# Mutating a minibinder against a bacterial DUF1579 domain-containing protein

Target sequence: MTNAQPHDEHRWLQQLLGDWTCTSECSAASEPPPSTGTEHVRALGALWVVCEGSASMPDGSSGHMLMTLGYDPAQGAFVGSWAGSMMACMFFYRGTLDAARQTLTLETEGPNCTGGGGTSRYRDVIALAGPDERTLTSLALQPDGSWTQLMQVRYQRVRT

Starting binder, 84 residues: SEREELKEEARELARLSKNPEVKELIEYILELFEDGVISLREFRFLVPFFRFLVFGGGPAPFFFLFFSIRAFVRRKEEERERER

A model of the two together, with the target as the first chain:
């Protein structure tokens, strides 16, 4: 049995640890109401992070999501998964960190379980903006091969 | 008319959705629009987000958008309750 030593990529993921507030902003021509949520990011050993997102409604209902991120040295890629309480399927990520080590681009090719006929490939882009701020930007691949930004979520660290 | 075109699109999106939560949300917003609780301007604003919920599917942005729309609906319900 070997005890794997963390790579720099595993250590990079540790920057996500902690408690965050989240504010969404849609980049389409229309304005959705601003939404807020929370996310708690915890370590699973030295090699993985687990991101637990939550939104509560005044009517007592709530939504939850779970994102798991790691790095697989054999593939040379970040890996992960995403699941949400409002859908029965899971998304799987394969990701690449840029040379500046600020931006992680997570591509997903998961099953088409949300609807029919639409764009099948997405990118969720995690960008660090200092120690207490980050963004997640979602893009969809268009038929002409271009990527269109769908939404951006801003995360602000909650000091403990 | 624009009103009828938007309603038909929303009905089709609800029919196409494989997610019961999304389907129910679109159908309820349609009811609120029919009842005059949601204006034409507000409904026009929401239809592109219905498309995203049905055909999009980026994981985290789906979560935040879905609950943003539900919060909007709750606000409209509270406004109607105060007017009664």
């Amino acid at each position: 049995m070997t005890n794997a030593q963390p790579h720099d990529e595993h250590r990079w993921l540790q920057q996500l640890l902690g408690d965050w507030t989240c504010t969404s902003e849609c980049s389409a021509a229309s304005e959705p109401p601003p939404s807020t949520g929370t996310e708690h990011v915890r370590a699973l050993g030295a090699l993985w992070v687990v991101c637990e997102g939550s939104a509560s409604m005044p009517d007592g209902s709530s939504g939850h999501m779970l994102m798991t991120l790691g790095y697989d040295p054999a593939q040379g890629a970040f890996v992960g998964s995403w699941a949400g309480s409002m859908m029965a399927c899971m998304f799987f990520y394969r990701g690449t960190l840029d040379a500046a080590r600020q931006t992680l681009t997570l591509e997903t090719e998961g099953p088409n379980c949300t609807g029919g006929g639409g764009t099948s490939r997405y990118r969720d882009v995690i960008a660090l903006a200092g120690p207490d701020e980050r963004t997640l930007t979602s893009l969809a691949l268009q038929p002409d091969g271009s990527w269109t930004q769908l939404m951006q979520v801003r995360y602000q660290r909650v000091r403990t | 008319s624009e009103r009828e075109e938007l309603k038909e699109e929303a009905r089709e999106l609800a029919r196409l959705s494989k997610n019961p939560e999304v389907k129910e949300l679109i159908e309820y917003i349609l009811e609120l629009f029919e009842d005059g609780v949601i204006s034409l301007r507000e409904f026009r604003f929401l239809v592109p987000f219905f498309r995203f919920l049905v055909f999009g599917g980026g994981p985290a942005p789906f979560f935040f958008l879905f609950f943003s729309i539900r919060a909007f609906v709750r606000r409209k319900e509270e406004e109607r309750e105060r007017e009664r």

The site on the DUF1579 protein was a largely hydrophobic surface of β-strands, including Trp82, Phe91, Tyr122, Leu136 and Met151, bordered by loops. Binder helix 4 lay against the strands, while helix 3 reached the target loops around Pro32 and Gly115. All structures and binding outcomes here were computed predictions, not measurements. Each round mutated the best design so far, called the parent sequence.

## Helix 4 and the end of helix 3

In round 1, the Phe55Gln/Phe63Asn/Arg70Asn variant was predicted to bind the target worse. Binder Phe63 had nestled among target residues including Met65, Trp82 and Met86, while Phe55 had met target Gly116 and Arg70 had hydrogen-bonded to target Ser61. The variant could not be placed reliably. Losing the well-enclosed Phe63 ring was a plausible cause, though it was not tested alone.

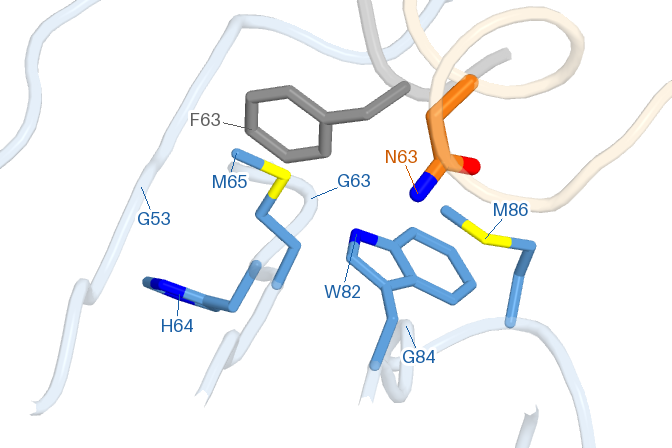
Phe63Asn, with the old side chain in gray, the new one in orange, and target residues including Met65, Trp82 and Met86 in blue. Here and below, any dashes link polar atoms that lie close in one sampled model; some don't hold up in repeat predictions, and the text doesn't count them.

In the round 2 model, Leu16Phe/Phe55Met appeared to leave the binder no better or worse at binding. Binder position 16 went from marginal contact to nothing persistent. Met55 only grazed target Gly116 and Ser120, without the earlier backbone hydrogen bond to target Tyr122. The ring at 55 seemed dispensable, but the parent sequence was retained.

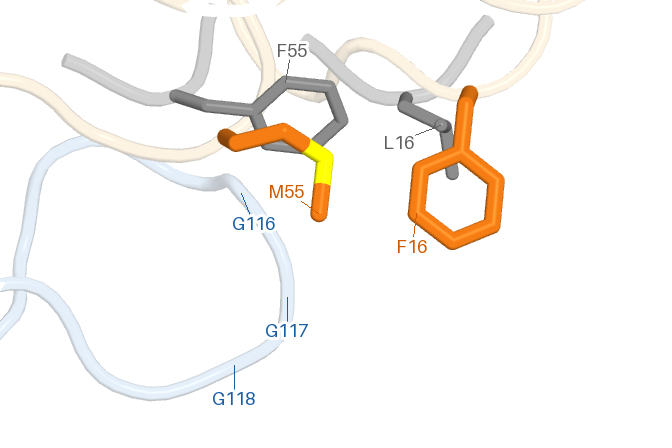
Leu16Phe/Phe55Met beside target Gly116, Gly117 and Gly118.

Round 3 changed the binder by Ala60Ser/Phe67Leu/Arg70Val, and the predicted outcome was a decline in binding. Ala60 had rested on target Leu136, Phe67 had spanned target Ala55, Met57 and Met86, and Arg70 had also leaned on Met57. No dependable complex emerged. Added polarity at 60 or reduced coverage of target Met57 could have been responsible.

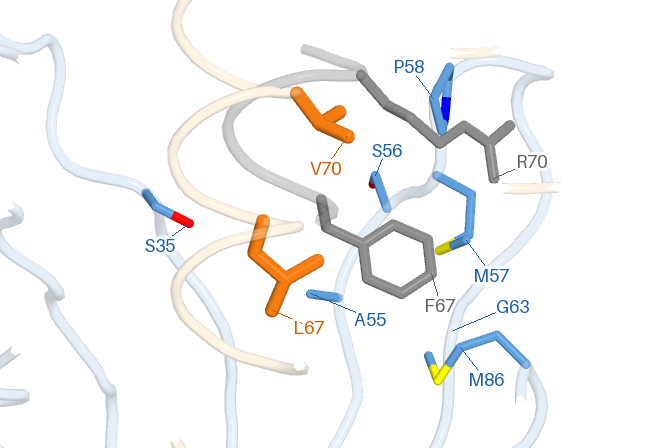
Phe67Leu/Arg70Val near target Ala55, Met57 and Met86.

When Phe55Asn/Phe62Ser was introduced in round 4, the prediction was tighter binding. Both binder positions became less engaged: Asn55 only brushed target Tyr122, and Ser62 kept just a trace of the ring's contact with target Met86 and Met87. Binder Pro59 gained contact with Tyr122, but it had also done so in round 2 without benefit, so the contacts did not readily explain the gain. This variant became the parent sequence.

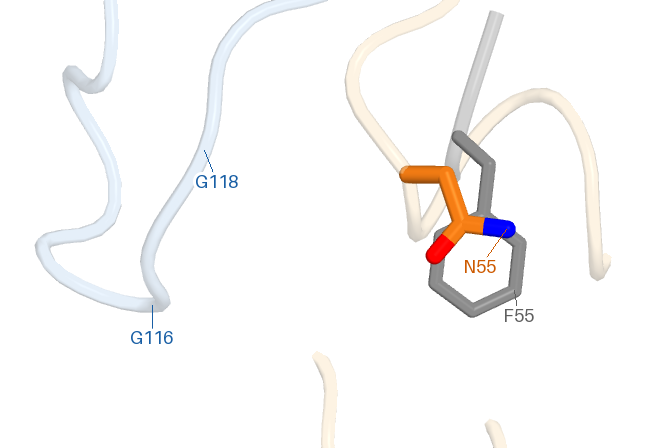
Phe55Asn beside target Gly116 and Gly118.

## The flanks of the site

With Glu21Asp/Leu46Glu/Phe52Arg in round 5, the binder's predicted affinity fell sharply. Phe52 had lain against target Leu150, Glu21 had skimmed target Met86, and Leu46 had lacked a stable partner. The variant's position on the target was uncertain. Replacing two hydrophobic helix 3 residues with charged ones may have disturbed either the interface or the binder's own fold.

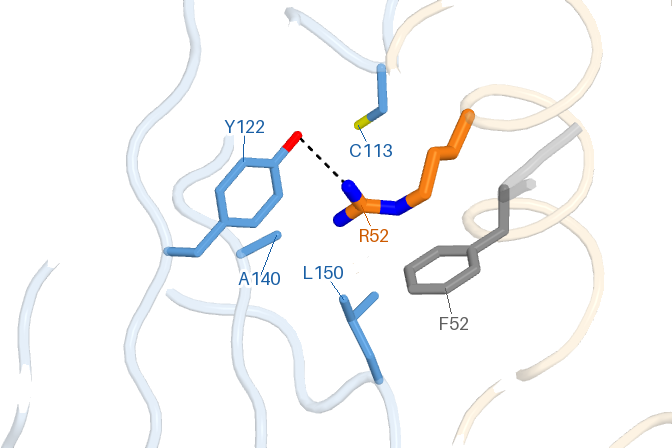
Phe52Arg near target Tyr122, Ala140 and Leu150.

The Leu65Ala/Phe72Leu/Arg75Ser variant of round 6 was predicted to bind far worse. Binder Phe72 had covered target Pro33, while Leu65 and Arg75 had made glancing contact with target Met151 and Pro58, respectively. There was no trustworthy new arrangement to inspect, and these modest contacts did not account for so large a loss.

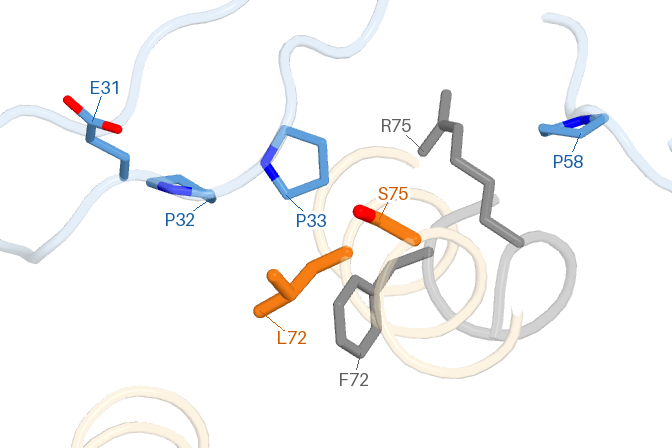
Phe72Leu/Arg75Ser with target Glu31, Pro32, Pro33 and Pro58.

## The strand surface and both ends of helix 4

In the round 7 model, Ala60Val appeared to make the binder far better at binding. Alanine had only just reached target Trp82, Asp124, Leu136, Ser138 and Met151, whereas valine sat firmly against Leu136. Its two extra methyl groups probably filled spare space over the strands. The gain belonged to this single mutation, which entered the parent sequence.

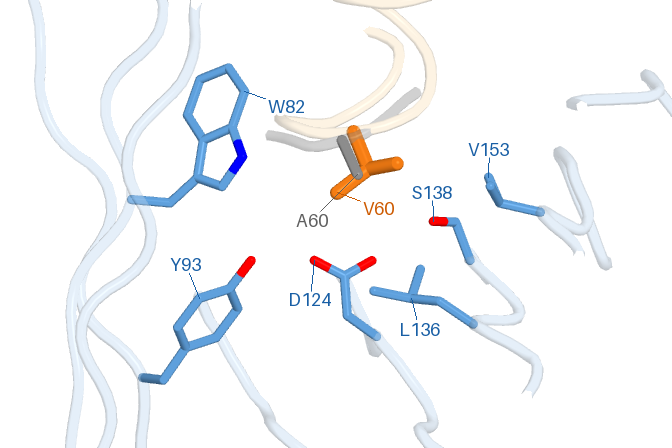
Ala60Val among target Trp82, Asp124, Leu136 and Ser138.

Round 8 brought Gly58Leu/Ser62Met, and the computed outcome was a steep decline in binding. Binder Gly58 had lightly touched target Phe91 and Tyr122; leucine pressed against target Tyr122, Arg123 and Ser138, and binder Met62 engaged target Met87. Meanwhile, binder Glu21 lost target Met86 and binder Pro61 lost target Leu150. The added bulk may have shifted the helix, or the loop may have needed glycine's flexibility.

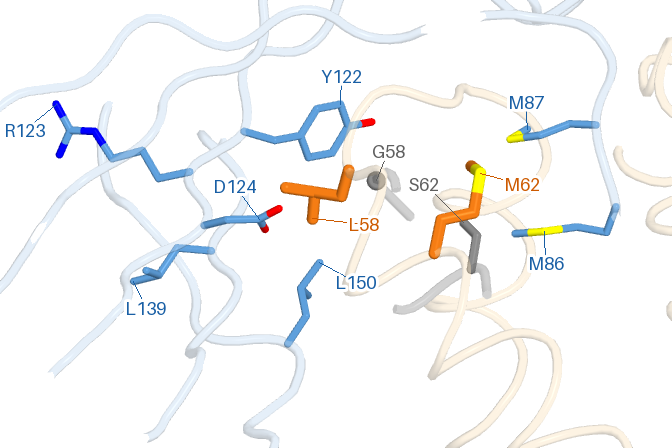
Gly58Leu/Ser62Met with target Met86, Met87, Tyr122 and Arg123.

When Ala71Ser/Arg74Tyr was introduced in round 9, modelled binding held steady. Both binder positions kept their contact with target Pro58, and the tyrosine also reached target Asp59. This edge of the site seemed tolerant, and the pair was not carried forward.

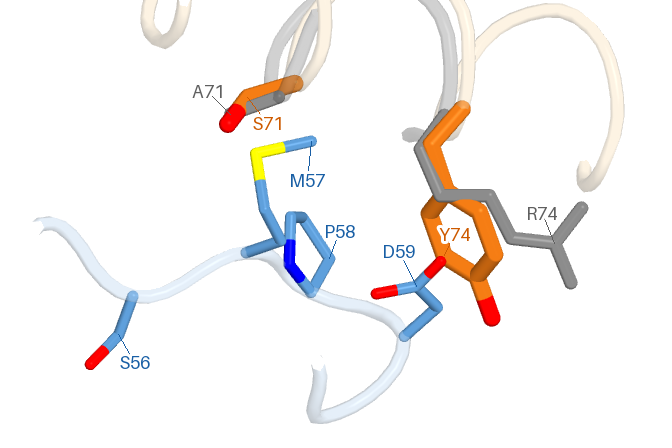
Ala71Ser/Arg74Tyr beside target Met57, Pro58 and Asp59.

With Phe45Ile/Pro59Ile/Leu65Ala in round 10, the binder's expected affinity dropped greatly. Ile45 kept target Glu31 but lost Pro32 and Pro33, and Ala65 met target Met151. Ile59 retained the proline's target partners, Trp82, Phe91 and Thr108, adding Tyr122 and a backbone hydrogen bond to Asp124. Elsewhere, binder Phe64 lost target Ser24, and the two contacts lost in round 8 disappeared again. Proline may have helped shape the start of helix 4, though Leu65Ala had also featured in round 6.

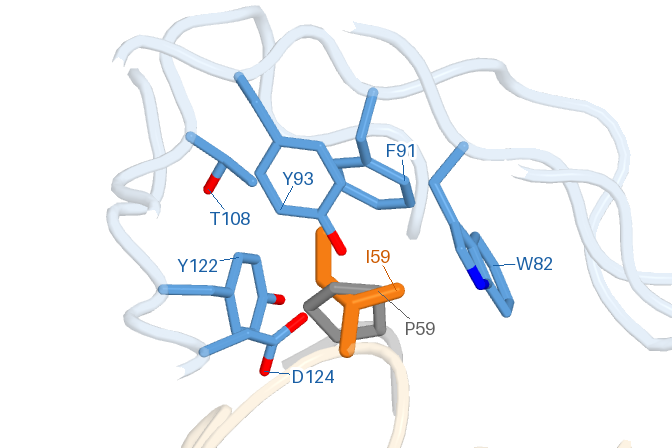
Pro59Ile among target Trp82, Phe91, Thr108 and Tyr122.

## Helices 3 and 4 between the target loops

The Leu53Arg/Phe66Val variant of round 11 bound much worse in the prediction. The backbone of binder Leu53 had hydrogen-bonded to target Thr114, and binder Phe66 had rested on target Met86. No reliable placement was found. Arginine could in principle make the same backbone bond, so its charge, the lost ring at 66 or valine's low helix propensity were likelier explanations.

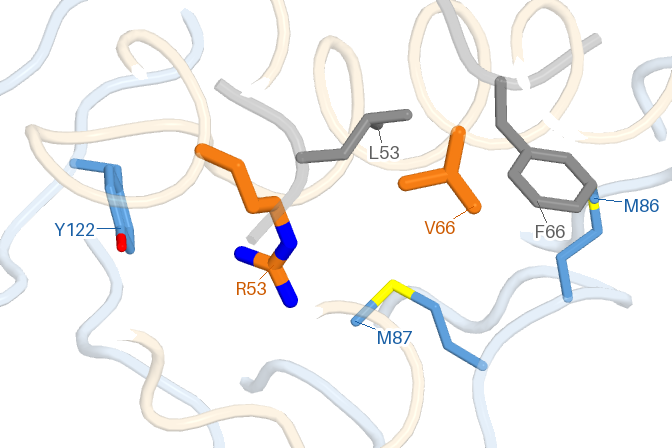
Leu53Arg/Phe66Val near target Met86, Met87 and Tyr122.

In the round 12 model, Leu16Lys/Phe45Ser/Val60Ala appeared to leave the binder worse at binding. Lys16 stayed marginal beside target Gly115, Ser45 gave up target Pro32 and Pro33, and Ala60 again sat loosely over target Leu136. Given round 7, undoing the valine probably contributed, and new backbone hydrogen bonds to target Tyr122 did not compensate.

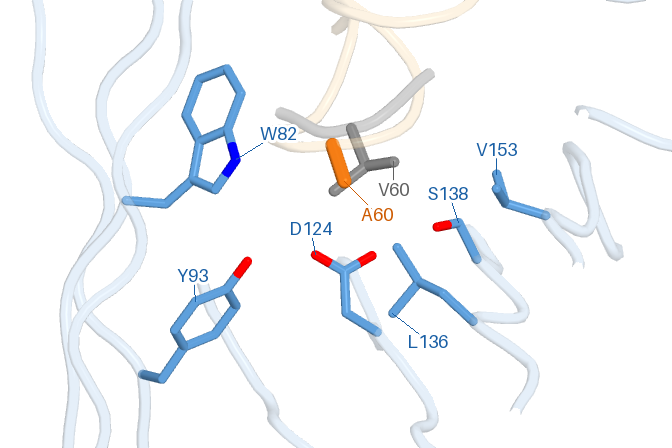
Val60Ala among target Trp82, Asp124 and Leu136.

Round 13 applied Phe45Asn/Pro61Ala/Arg74Tyr, and the predicted outcome was improved binding. Asn45 exchanged the ring's contacts for a hydrogen bond to target Glu31, a suitable partner for an amide. Ala61 kept target Leu150 and Met151 but released Ser138, and Tyr74 again reached target Asp59. Binder Pro59 gained target Tyr93, and binder Val60 gained target Trp82 and Asp124, suggesting that helix 4 had settled more closely. No mutation could be credited alone, and all three joined the parent sequence.

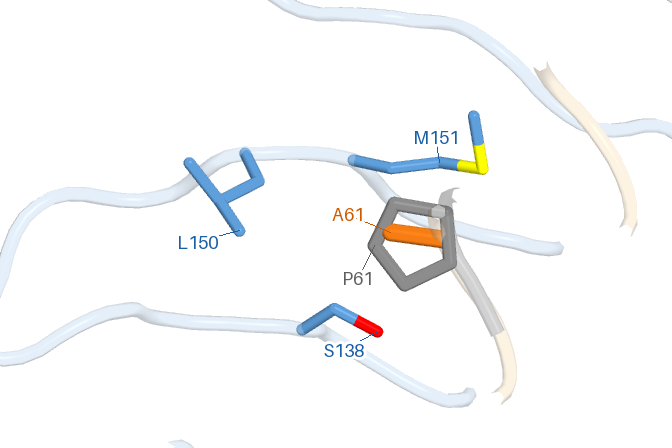
Pro61Ala beside target Ser138, Leu150 and Met151.

## The loops around the rim

With Phe49His in round 14, the binder's computed affinity stayed about level. Histidine preserved the ring contacts with target Cys26 and Pro32 and added a hydrogen bond to the backbone of target Glu31. That bond may only have repaid the cost of removing water from a polar ring. The parent sequence kept phenylalanine.

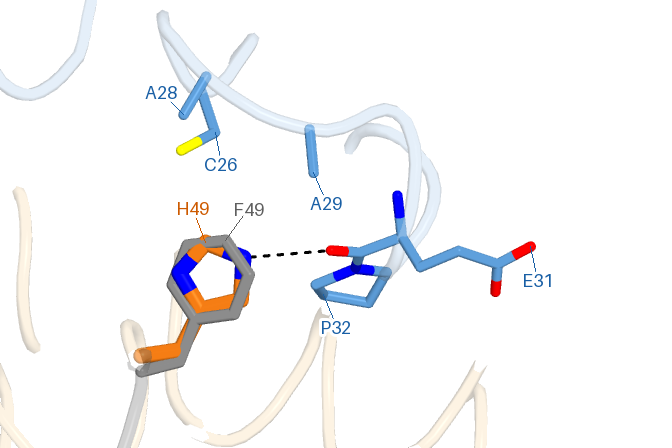
Phe49His near target Cys26, Glu31 and Pro32.

The Lys18Arg/Pro48Ala/Phe52Ile variant of round 15 was predicted to bind about equally well. Where Lys18 had leaned on target Gly115, arginine hydrogen-bonded to the backbones of Gly115 and Gly116. Binder Ala48 picked up target Ala28, and Ile52 kept target Leu150. Contacts lost by binder Phe63, Phe64 and Ser68 may have offset these additions. The mutations were not retained.

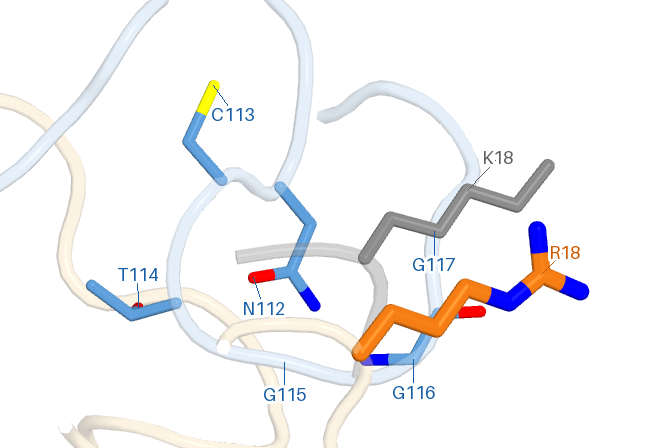
Lys18Arg beside target Thr114, Gly115 and Gly116.

In the round 16 model, Phe67Tyr appeared neither to help nor to harm binding. The ring stayed against target Ala55, Met57, Gly63 and Met86, and a hydrogen bond formed to target Ser85. As in round 14, an extra polar bond brought no evident benefit, and the parent sequence stood.

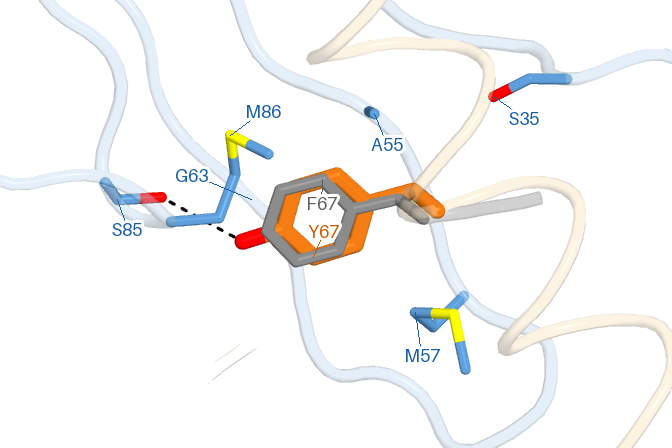
Phe67Tyr among target Ala55, Met57, Ser85 and Met86.

## The interface as a whole

The best design came from round 13 and was predicted to bind far better than the start. It carried Phe45Asn/Phe55Asn/Ala60Val/Pro61Ala/Phe62Ser/Arg74Tyr.

Final binder: SEREELKEEARELARLSKNPEVKELIEYILELFEDGVISLREFRNLVPFFRFLVNGGGPVASFFLFFSIRAFVYRKEEERERER

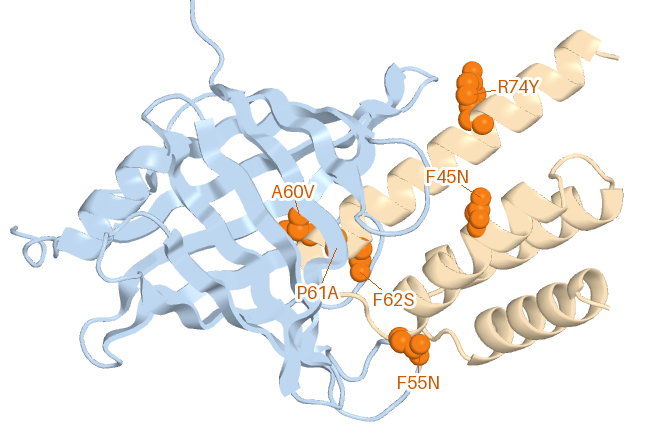
The final complex, with the target in pale blue, the binder in pale orange and side chains that differ from the start as orange spheres.

The predictions favored a closely fitted, hydrophobic helix 4 over the target strands. The clearest preference was valine over alanine at binder position 60, against target Leu136. Around it, binder Pro59 met target Trp82, Phe91 and Tyr93, a small Ala61 met target Leu150 and Met151, and binder rings at 63, 64 and 67 covered the adjoining surface. Helix 3 contributed a ring at 49 and a hydrophobic residue at 52. Small polar residues at binder 45, 55 and 62 were favored within combinations.

The predictions disfavored variants that added bulk at binder 58 and 62, put charges at 46, 52 or 53, replaced Pro59, Leu65 or Arg70, or removed rings at 63, 66, 67 or 72, although each warning came from combined mutations. Overall, they rewarded a snug central fit more consistently than extra hydrogen bonds at the rim.